Designing a nanobody against a nuclear transport factor 2 family protein

The target is a nuclear transport factor 2 family protein from Sphingomonadales: MEKAAAETLFRAALEALKRGDTRPWVEMFADDGVMEFPFGLPGYPPAVEGKARIADYLDDYPDNLAISKIRELVFHHAGDTMIVEFSIEGTAVATGRPYNQAYVSVIYFAGDQIRRYRDYWNPVTAIEALGGVDALVHFGKSGTHGA

The starting nanobody, numbered sequentially rather than by an antibody scheme, is: EVQLVESGGGLVQAGDSLRLSCTASGRTDSIFTVAWFRQAPGKEREFVSVILTASGGTDYADSVRGRFSISADSAKNTVYLQMNSLKPEDTAVYYCAVGLSHFGLAPRYPKGYRHWGQGTQVTVSS

This is the structural model for those sequences.
């Protein structure tokens, strides 16, 4: 994909997500595209594989995160890889706690579609927004809880 | 699109056991979290238990820990809540809920769940 076109699509998809419209985000992915969460919380899956599963993953996302501002988009390109640094200000709807998150998104294109999206974010920020570290103490790898 | 059906509620005596089921249909391989909540008359919906589908990790409200057990049968797309040593205070409508997104999800908070079953009544007489 042409670099300026990729940047325009990402900006539009992120603004749509802020409005609660997940369709532009989903439509960037190839049918077999993958979202990955390298800093994902303990006990949660490290990836969502396939456009249909990504659509389901995002289906309730706007009900869980109220984005109020999108800040500091900086784009870097290396061949078919686009790296986006950006931040948001928002609220975790379930808890009412702030969610002011910084992102590095490493995006691998195949032609005009995203083949792989590595979604790096600060897990401490996510833990605080979800109710603090006590919310995670009972979740972990299979068979380690409830000792 | 996910649809949930609870079953297994009923009227029992204090000290009895009961097993609730939550059966999912639709896009069930997109489910990351399955939780049970309950709502007694005049009270807010409260957390009971949760299971994470990826790890099998579980958690419980303090009021039910040691008495209730959550488990999953992925072949049947069904999550169970085994409720032992039931007390009159356990009387409530029990709801299952599923989360499809793990961002922003707070397993103990009902607002974190979009997809809910219809509820099943559990009544524990003294």
């Amino acid at each position: 994909m042409e670099k300026a076109a990729a940047e325009t699509l990402f900006r539009a998809a992120l603004e749509a997500l802020k409005r609660g419209d997940t369709r532009p985000w989903v439509e960037m992915f190839a049918d077999d595209g993958v979202m990955e969460f390298p800093f994902g919380l303990p006990g949660y899956p490290p990836a969502v594989e396939g456009k249909a599963r990504i659509a389901d993953y995002l289906d309730d996302y706007p009900d869980n995160l109220a984005i109020s501002k999108i800040r500091e988009l900086v784009f870097h390109h290396a061949g078919d890889t686009m790296i986006v640094e950006f931040s948001i200000e928002g609220t975790a709807v379930a808890t009412g706690r702030p969610y002011n998150q910084a992102y590095v998104s490493v995006i691998y294109f195949a032609g005009d579609q995203i083949r792989r999206y590595r979604d790096y974010w600060n897990p401490v920020t996510a833990i605080e927004a979800l109710g603090g570290v006590d919310a995670l103490v009972h979740f972990g790898k299979s068979g380690t809880h409830g000792a | 699109e996910v649809q949930l059906v609870e079953s297994g509620g009923g009227l029992v005596q204090a000290g009895d056991s009961l097993r609730l089921s939550c059966t999912a249909s639709g896009r069930t391989d997109s489910i990351f979290t399955v939780a049970w909540f309950r709502q007694a008359p005049g009270k807010e919906r409260e957390f009971v238990s949760v299971i994470l589908t990826a790890s099998g990790g579980t958690d419980y409200a303090d009021s039910v820990r040691g008495r209730f057990s959550i488990s999953a049968d992925s072949a049947k797309n069904t999550v169970y809540l085994q409720m032992n040593s039931l007390k009159p205070e356990d009387t409530a409508v029990y709801y299952c809920a599923v989360g499809l997104s793990h961002f922003g999800l707070a397993p103990r908070y009902p607002k974190g769940y979009r997809h809910w079953g219809q509820g099943t009544q559990v009544t524990v007489s003294s």

All structures and outcomes below are computed predictions, not measurements.

1. The first trial makes H102F and R114K in the binder's CDR3. His102 lies against the target's Phe37, Tyr44 and Tyr57, while Arg114 forms salt bridges with the target's Asp59 and Asp63. The calculation rates the variant about level with the starting design, which remains the running best. Phe102 keeps the aromatic neighbors and adds Pro45, while Lys114 keeps only the bridge to Asp63. Gains and losses may cancel.

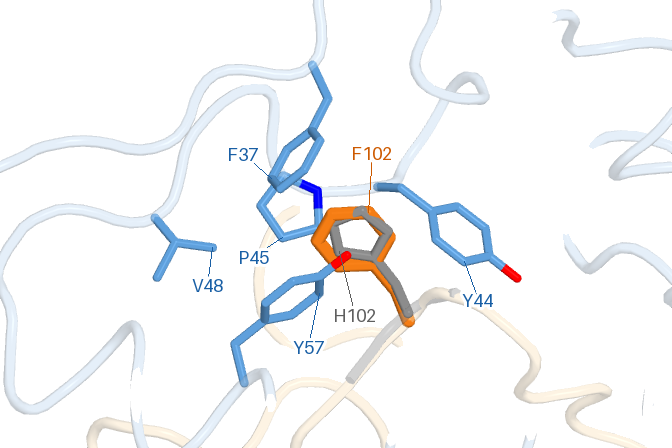
H102F beside the target's Phe37, Tyr44, Pro45 and Tyr57, with the old side chain gray, the new one orange and target residues blue. These views use one predicted model apiece and draw its polar contacts as dashes; a bond that most other predictions lack is treated as absent in the text.

2. T33A in CDR1 is paired with L105D in CDR3. Thr33 grazes the target's Tyr44, and Leu105 lightly brushes Tyr44, Asn64 and Leu130. The pair is predicted to weaken binding. Ala33 makes no steady contact, and Asp105 brings a negative charge close to the target's Asp60. Repulsion is a plausible cause, though the alanine may contribute.

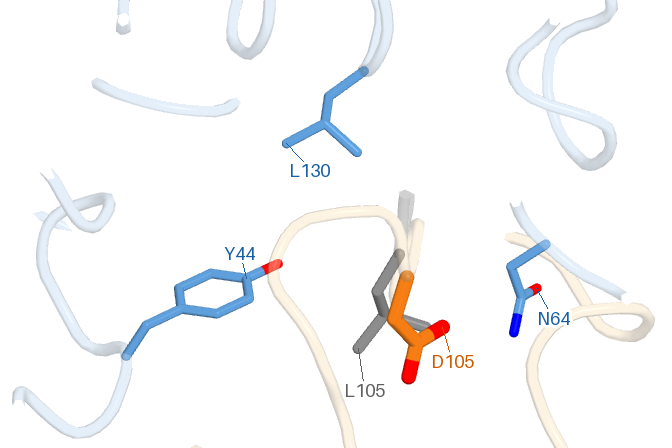
L105D with the target's Tyr44, Asn64 and Leu130.

3. Next come T33D and, in CDR2, L52V. Thr33 is marginal to the interface, whereas Leu52 rests against the target's Gly43, Tyr44 and Phe139. This variant underperforms in silico. Asp33 finds no steady partner, Val52 reaches only Phe139, and the binder's Ser55 loses its hydrogen bond to the Gly43 backbone. Valine may be too short to span the target's loop and helix.

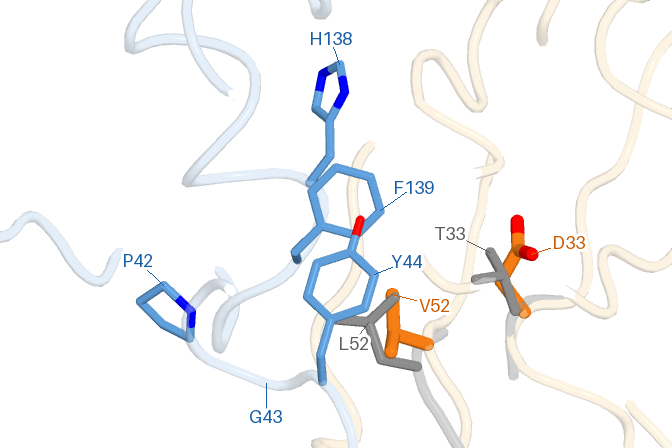
L52V and T33D near the target's Gly43, Tyr44 and Phe139.

4. This trial combines D29I, L105F and Y109W. Asp29, in CDR1, forms a salt bridge with the target's Arg53. In CDR3, Leu105 makes only glancing contacts and Tyr109 lies against the target's Ala94 and Thr95. The calculation strongly disfavors the variant and cannot place it reliably on the target. A lost charge pair or crowding by the larger rings could be responsible, but there are no dependable contacts to decide between them.

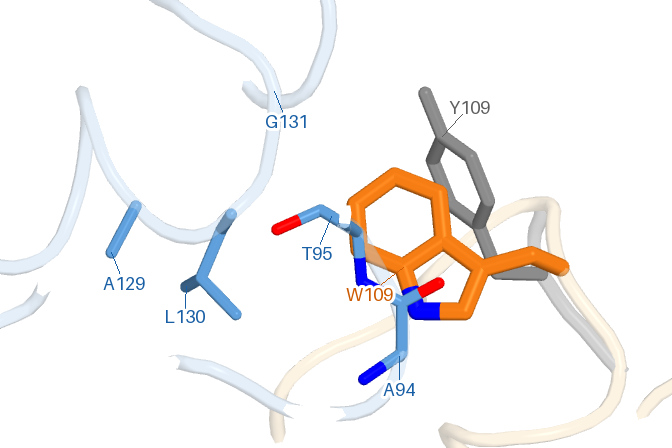
Y109W near the target's Ala94 and Thr95, with the variant laid onto the earlier design's pose.

5. D59W in CDR2 accompanies Y109D. The binder's Asp59 hydrogen-bonds to the target's His138 and touches Phe139, while Tyr109 covers Ala94 and Thr95. The result is far inferior by the score. Trp59 meets His138 without the hydrogen bond and leaves Phe139, and Asp109 retains only Ala94. Both substitutions give up contacts, so either could account for the decline.

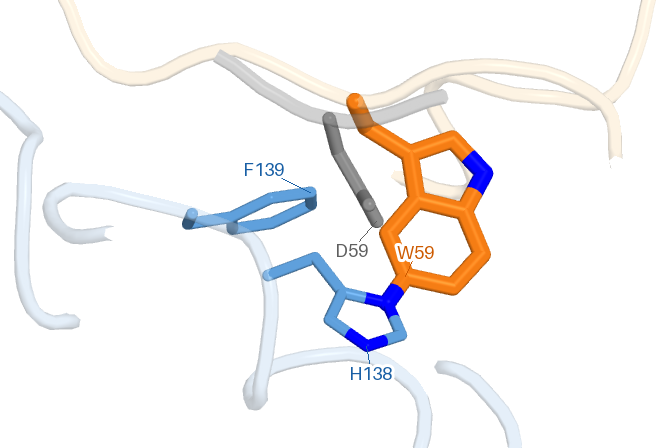
D59W with the target's His138 and Phe139.

6. The substitutions are L52H and L105I, replacing the leucine that spans the target's Gly43, Tyr44 and Phe139 and the one loosely held near Tyr44 and Leu130. Together they are predicted to diminish binding sharply. Ile105 settles against Tyr44, but His52 keeps only Phe139, and the bond from the binder's Ser55 to Gly43 disappears. The same losses accompanied valine, suggesting that leucine's shape helps seat CDR2 on this target loop.

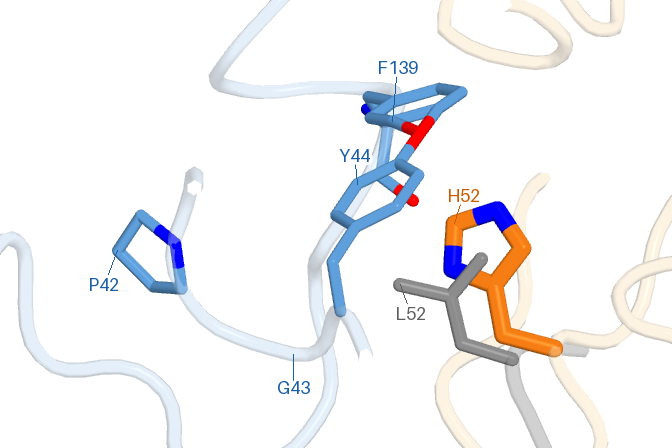
L52H with the target's Gly43, Tyr44 and Phe139.

7. A54Y in CDR2 is made with G112A in CDR3. Ala54 touches the target's Pro45, and Gly112 skims Asn64 and Ala94. The variant outperforms the starting design in silico and becomes the running best. Tyr54 extends across Tyr44, Pro45 and Pro46, while Ala112 remains peripheral. Aromatic rings stack well on proline, making the tyrosine the likelier contributor, although it is not tested alone.

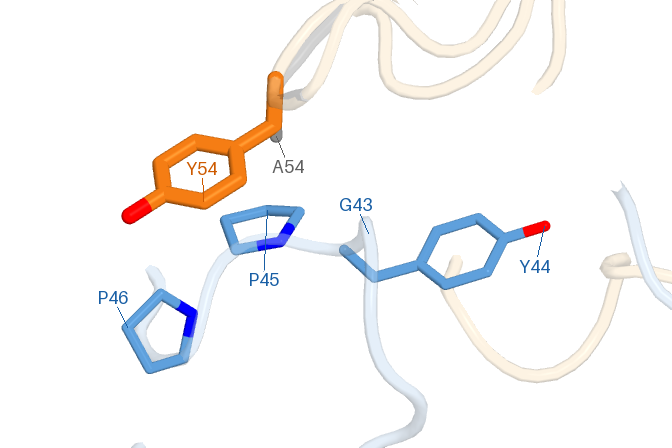
A54Y beside the target's Tyr44, Pro45 and Pro46.

8. S101L and L105P both alter CDR3. In the new running best, Ser101 contacts the target's Tyr57 and Leu105 contacts Tyr44. The calculation disfavors the pair. Leu101 keeps Tyr57 and adds Asn64, but Pro105 leaves Tyr44 and only brushes Leu130. In CDR1, Arg27 and Phe32 lose their packing against the target's Asp56 and Tyr57, respectively. Proline's constrained backbone or the added bulk at 101 may shift the fit.

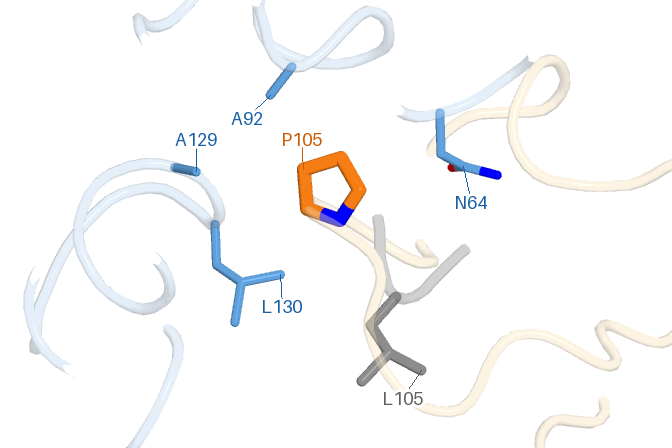
L105P near the target's Asn64 and Leu130, with the old binder laid onto the new pose.

9. G57F, S101T and L105I are tried together. Gly57, in CDR2, sits at the edge of the target's Val137, His138 and Phe139, while Ser101 meets Tyr57 and Leu105 meets Tyr44. The variant underperforms by a wide margin in silico. Phe57 reaches the target's Phe139 and Ser142, Thr101 keeps Tyr57, and Ile105 trades Tyr44 for Leu41, Ile127 and Leu130. These contacts look reasonable and, despite some losses elsewhere, do not explain so large a drop.

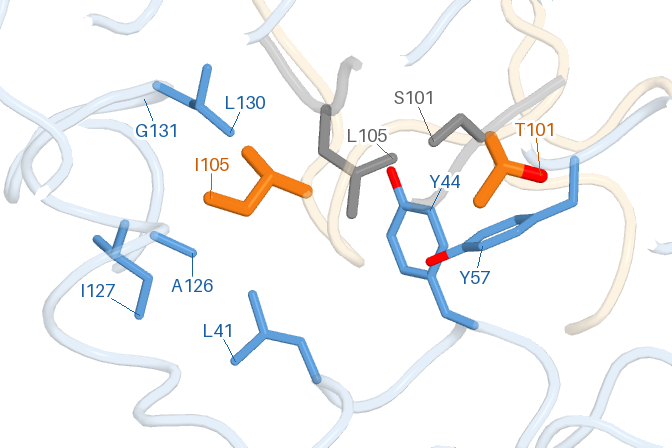
L105I and S101T among the target's Leu41, Tyr44, Tyr57, Ile127 and Leu130.

10. D29S, Y54G and G104L change a position in each CDR. Asp29 contacts the target's Arg53, Tyr54 covers Tyr44, Pro45 and Pro46, and Gly104 grazes Asn64. The combination is inferior by the score. Ser29 scarcely reaches Arg53, Gly54 has no steady contact, and Leu104 only brushes Asn64 and Leu130. Removing two engaged side chains for so little in return is the likely cost.

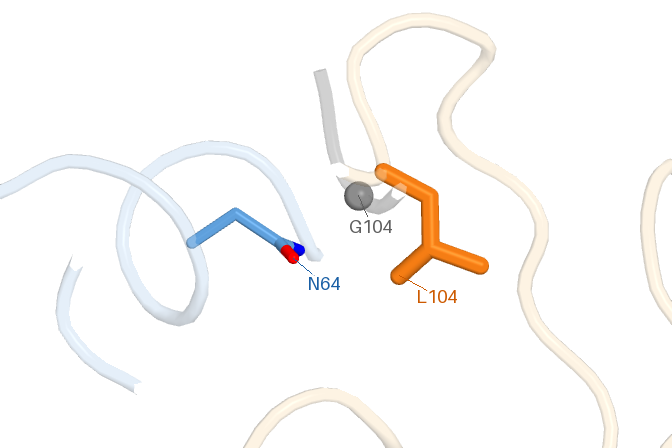
G104L beside the target's Asn64.

11. S30D in CDR1 is paired with G57L. Ser30 hydrogen-bonds to the target's Asp56, and Gly57 lies at the fringe of Val137, His138 and Phe139. Binding is predicted to weaken. Leu57 gains His138 and His145, but Asp30 replaces the hydrogen bond with a like charge beside Asp56. The binder's neighboring Asp29 and Phe32 also lose contacts, consistent with repulsion unsettling CDR1, although the leucine may share responsibility.

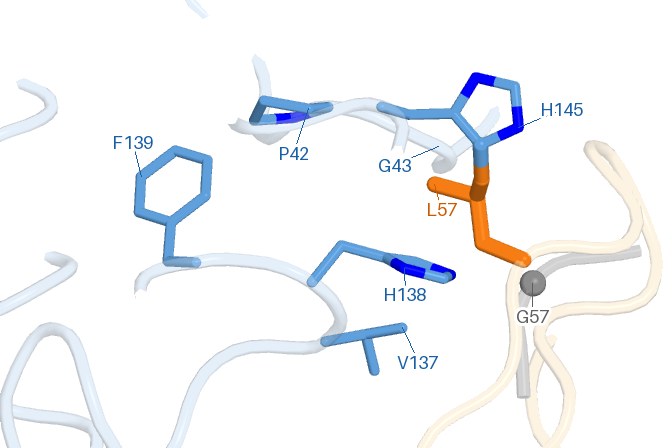
G57L with the target's Val137, His138, Phe139 and His145.

12. G104Y and H115L replace CDR3 residues that only skim the target, at Asn64 and Asp59 respectively. The score is essentially unchanged, and the running best stands. Tyr104 nestles against the target's Tyr61, Leu65 and Tyr99 and hydrogen-bonds to its Tyr99 and Tyr103, while Leu115 has no steady partner. There is apparently room for a ring at 104, but packing lost by the binder's Arg27 and Phe32 may offset the gain.

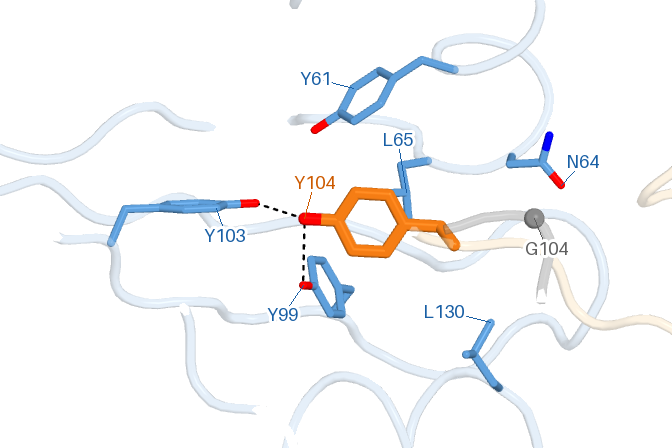
G104Y among the target's Tyr61, Leu65, Tyr99 and Tyr103.

13. F32I in CDR1 joins G99S and H102F in CDR3. Phe32 contacts the target's Pro45, Val48 and Tyr57, and Gly99 grazes Asp60. His102 lies against Phe37, Tyr44 and Tyr57 and hydrogen-bonds to the Pro45 backbone. The trio is predicted to strengthen binding and is carried forward. Ile32 touches Tyr44, Pro45 and Tyr57, Ser99 has no steady contact, and Phe102 shifts to a site lined by the target's Tyr57, Tyr99, Trp121 and Leu130. These largely hydrophobic surroundings suit phenylalanine. Since H102F brought no net gain alongside R114K in trial 1, any benefit probably depends on the accompanying residues.

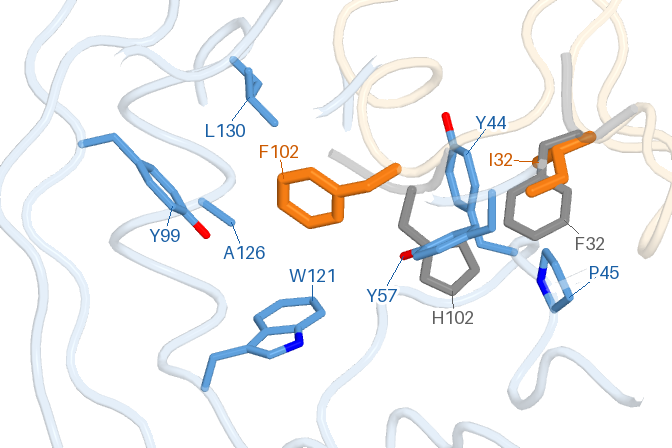
H102F and F32I with the target's Tyr44, Pro45, Tyr57, Tyr99, Trp121 and Leu130.

14. P107S is combined with R114K in CDR3. Pro107 rests on the target's Phe139, while Arg114 contacts the target's Asp59 and Asp60, forming a salt bridge with the former. The calculation favors this variant, which becomes the running best. Ser107 only brushes Phe139, but Lys114 bridges both Asp59 and Asp63, and the binder's Phe102 gains the target's Leu41. Better charge pairing or a more flexible loop could explain the result. Lysine paired only with Asp63 in trial 1, so its value also seems to depend on context.

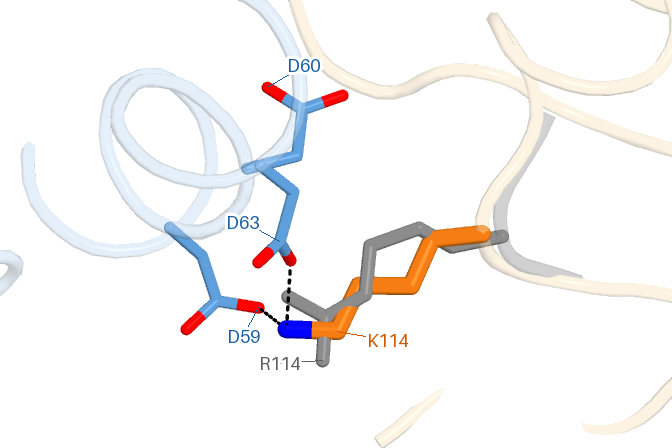
R114K with the target's Asp59, Asp60 and Asp63.

15. This trial makes V34T, Y54R and S107A. Val34, in CDR1, has no steady target contact, Tyr54 covers the target's Tyr44, Pro45 and Pro46, and Ser107 grazes Phe139. Predicted binding is about the same, so none of the three is kept. Thr34 stays out of contact, Ala107 skims His138, and Arg54 retains only Pro46. The binder's Ser55 also lets go of Gly43. New contacts with the target's Ile127, Val137 and His138 may compensate, so the ring at 54 appears replaceable in this setting.

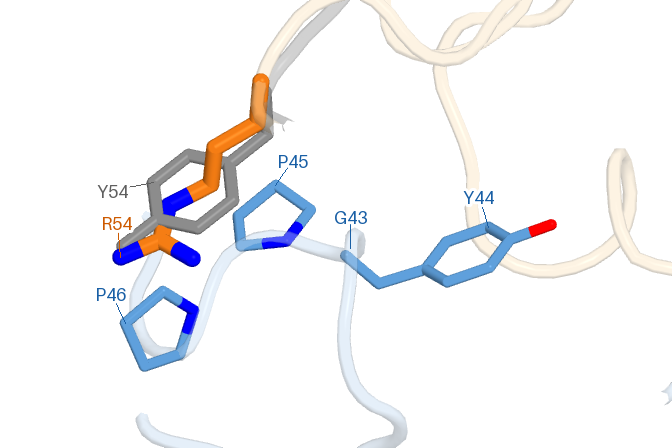
Y54R beside the target's Gly43, Tyr44, Pro45 and Pro46.

The best design overall comes from trial 14 and carries F32I, A54Y, G99S, H102F, P107S, G112A and R114K. It is far superior to the starting design by the score, and its interface is modelled with confidence. Its sequence is: EVQLVESGGGLVQAGDSLRLSCTASGRTDSIITVAWFRQAPGKEREFVSVILTYSGGTDYADSVRGRFSISADSAKNTVYLQMNSLKPEDTAVYYCAVSLSFFGLASRYPKAYKHWGQGTQVTVSS

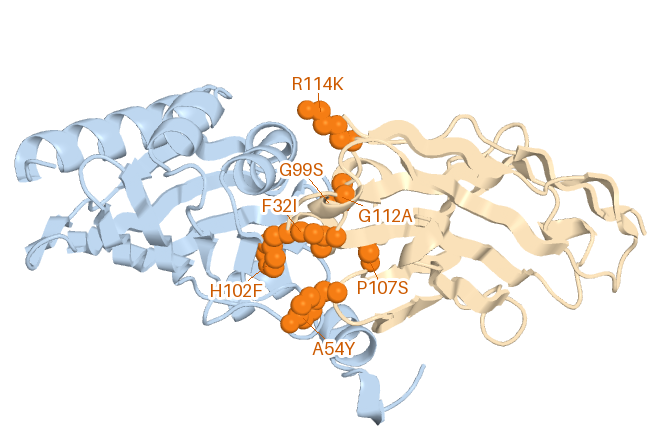
The final complex, with the target pale blue, the binder pale orange and the side chains that differ from the start as orange spheres.

The predictions favor a binder with a hydrophobic center. Phe102, Phe103 and Leu105 of CDR3 together engage the target's Leu41, Tyr44, Tyr57, Tyr61, Leu65, Trp121 and Leu130. The target's loop from Gly43 to Pro46 suits the binder's nonpolar Ile32 and Leu52, a hydrogen bond from Ser55, and a large side chain at 54, where tyrosine gives the broadest cover. Toward the edges, the binder's Tyr109 lies on Ala94 and Thr95, and its Asp59 meets His138 and Phe139.

Along the target's acidic helix, the predictions favor complementary groups. The binder's Arg27 and Ser30 face Asp56, Ser101 faces Asp60, and Lys114 faces the target's Asp59 and Asp63, while the binder's Asp29 pairs with Arg53. The predictions disfavor designs with aspartate at binder positions 30 or 105, bulky residues at 57, or the tested replacements at 29, 33, 52, 59, 101, 105 and 109. Because every substitution is made in combination, these preferences are inferences rather than isolated effects.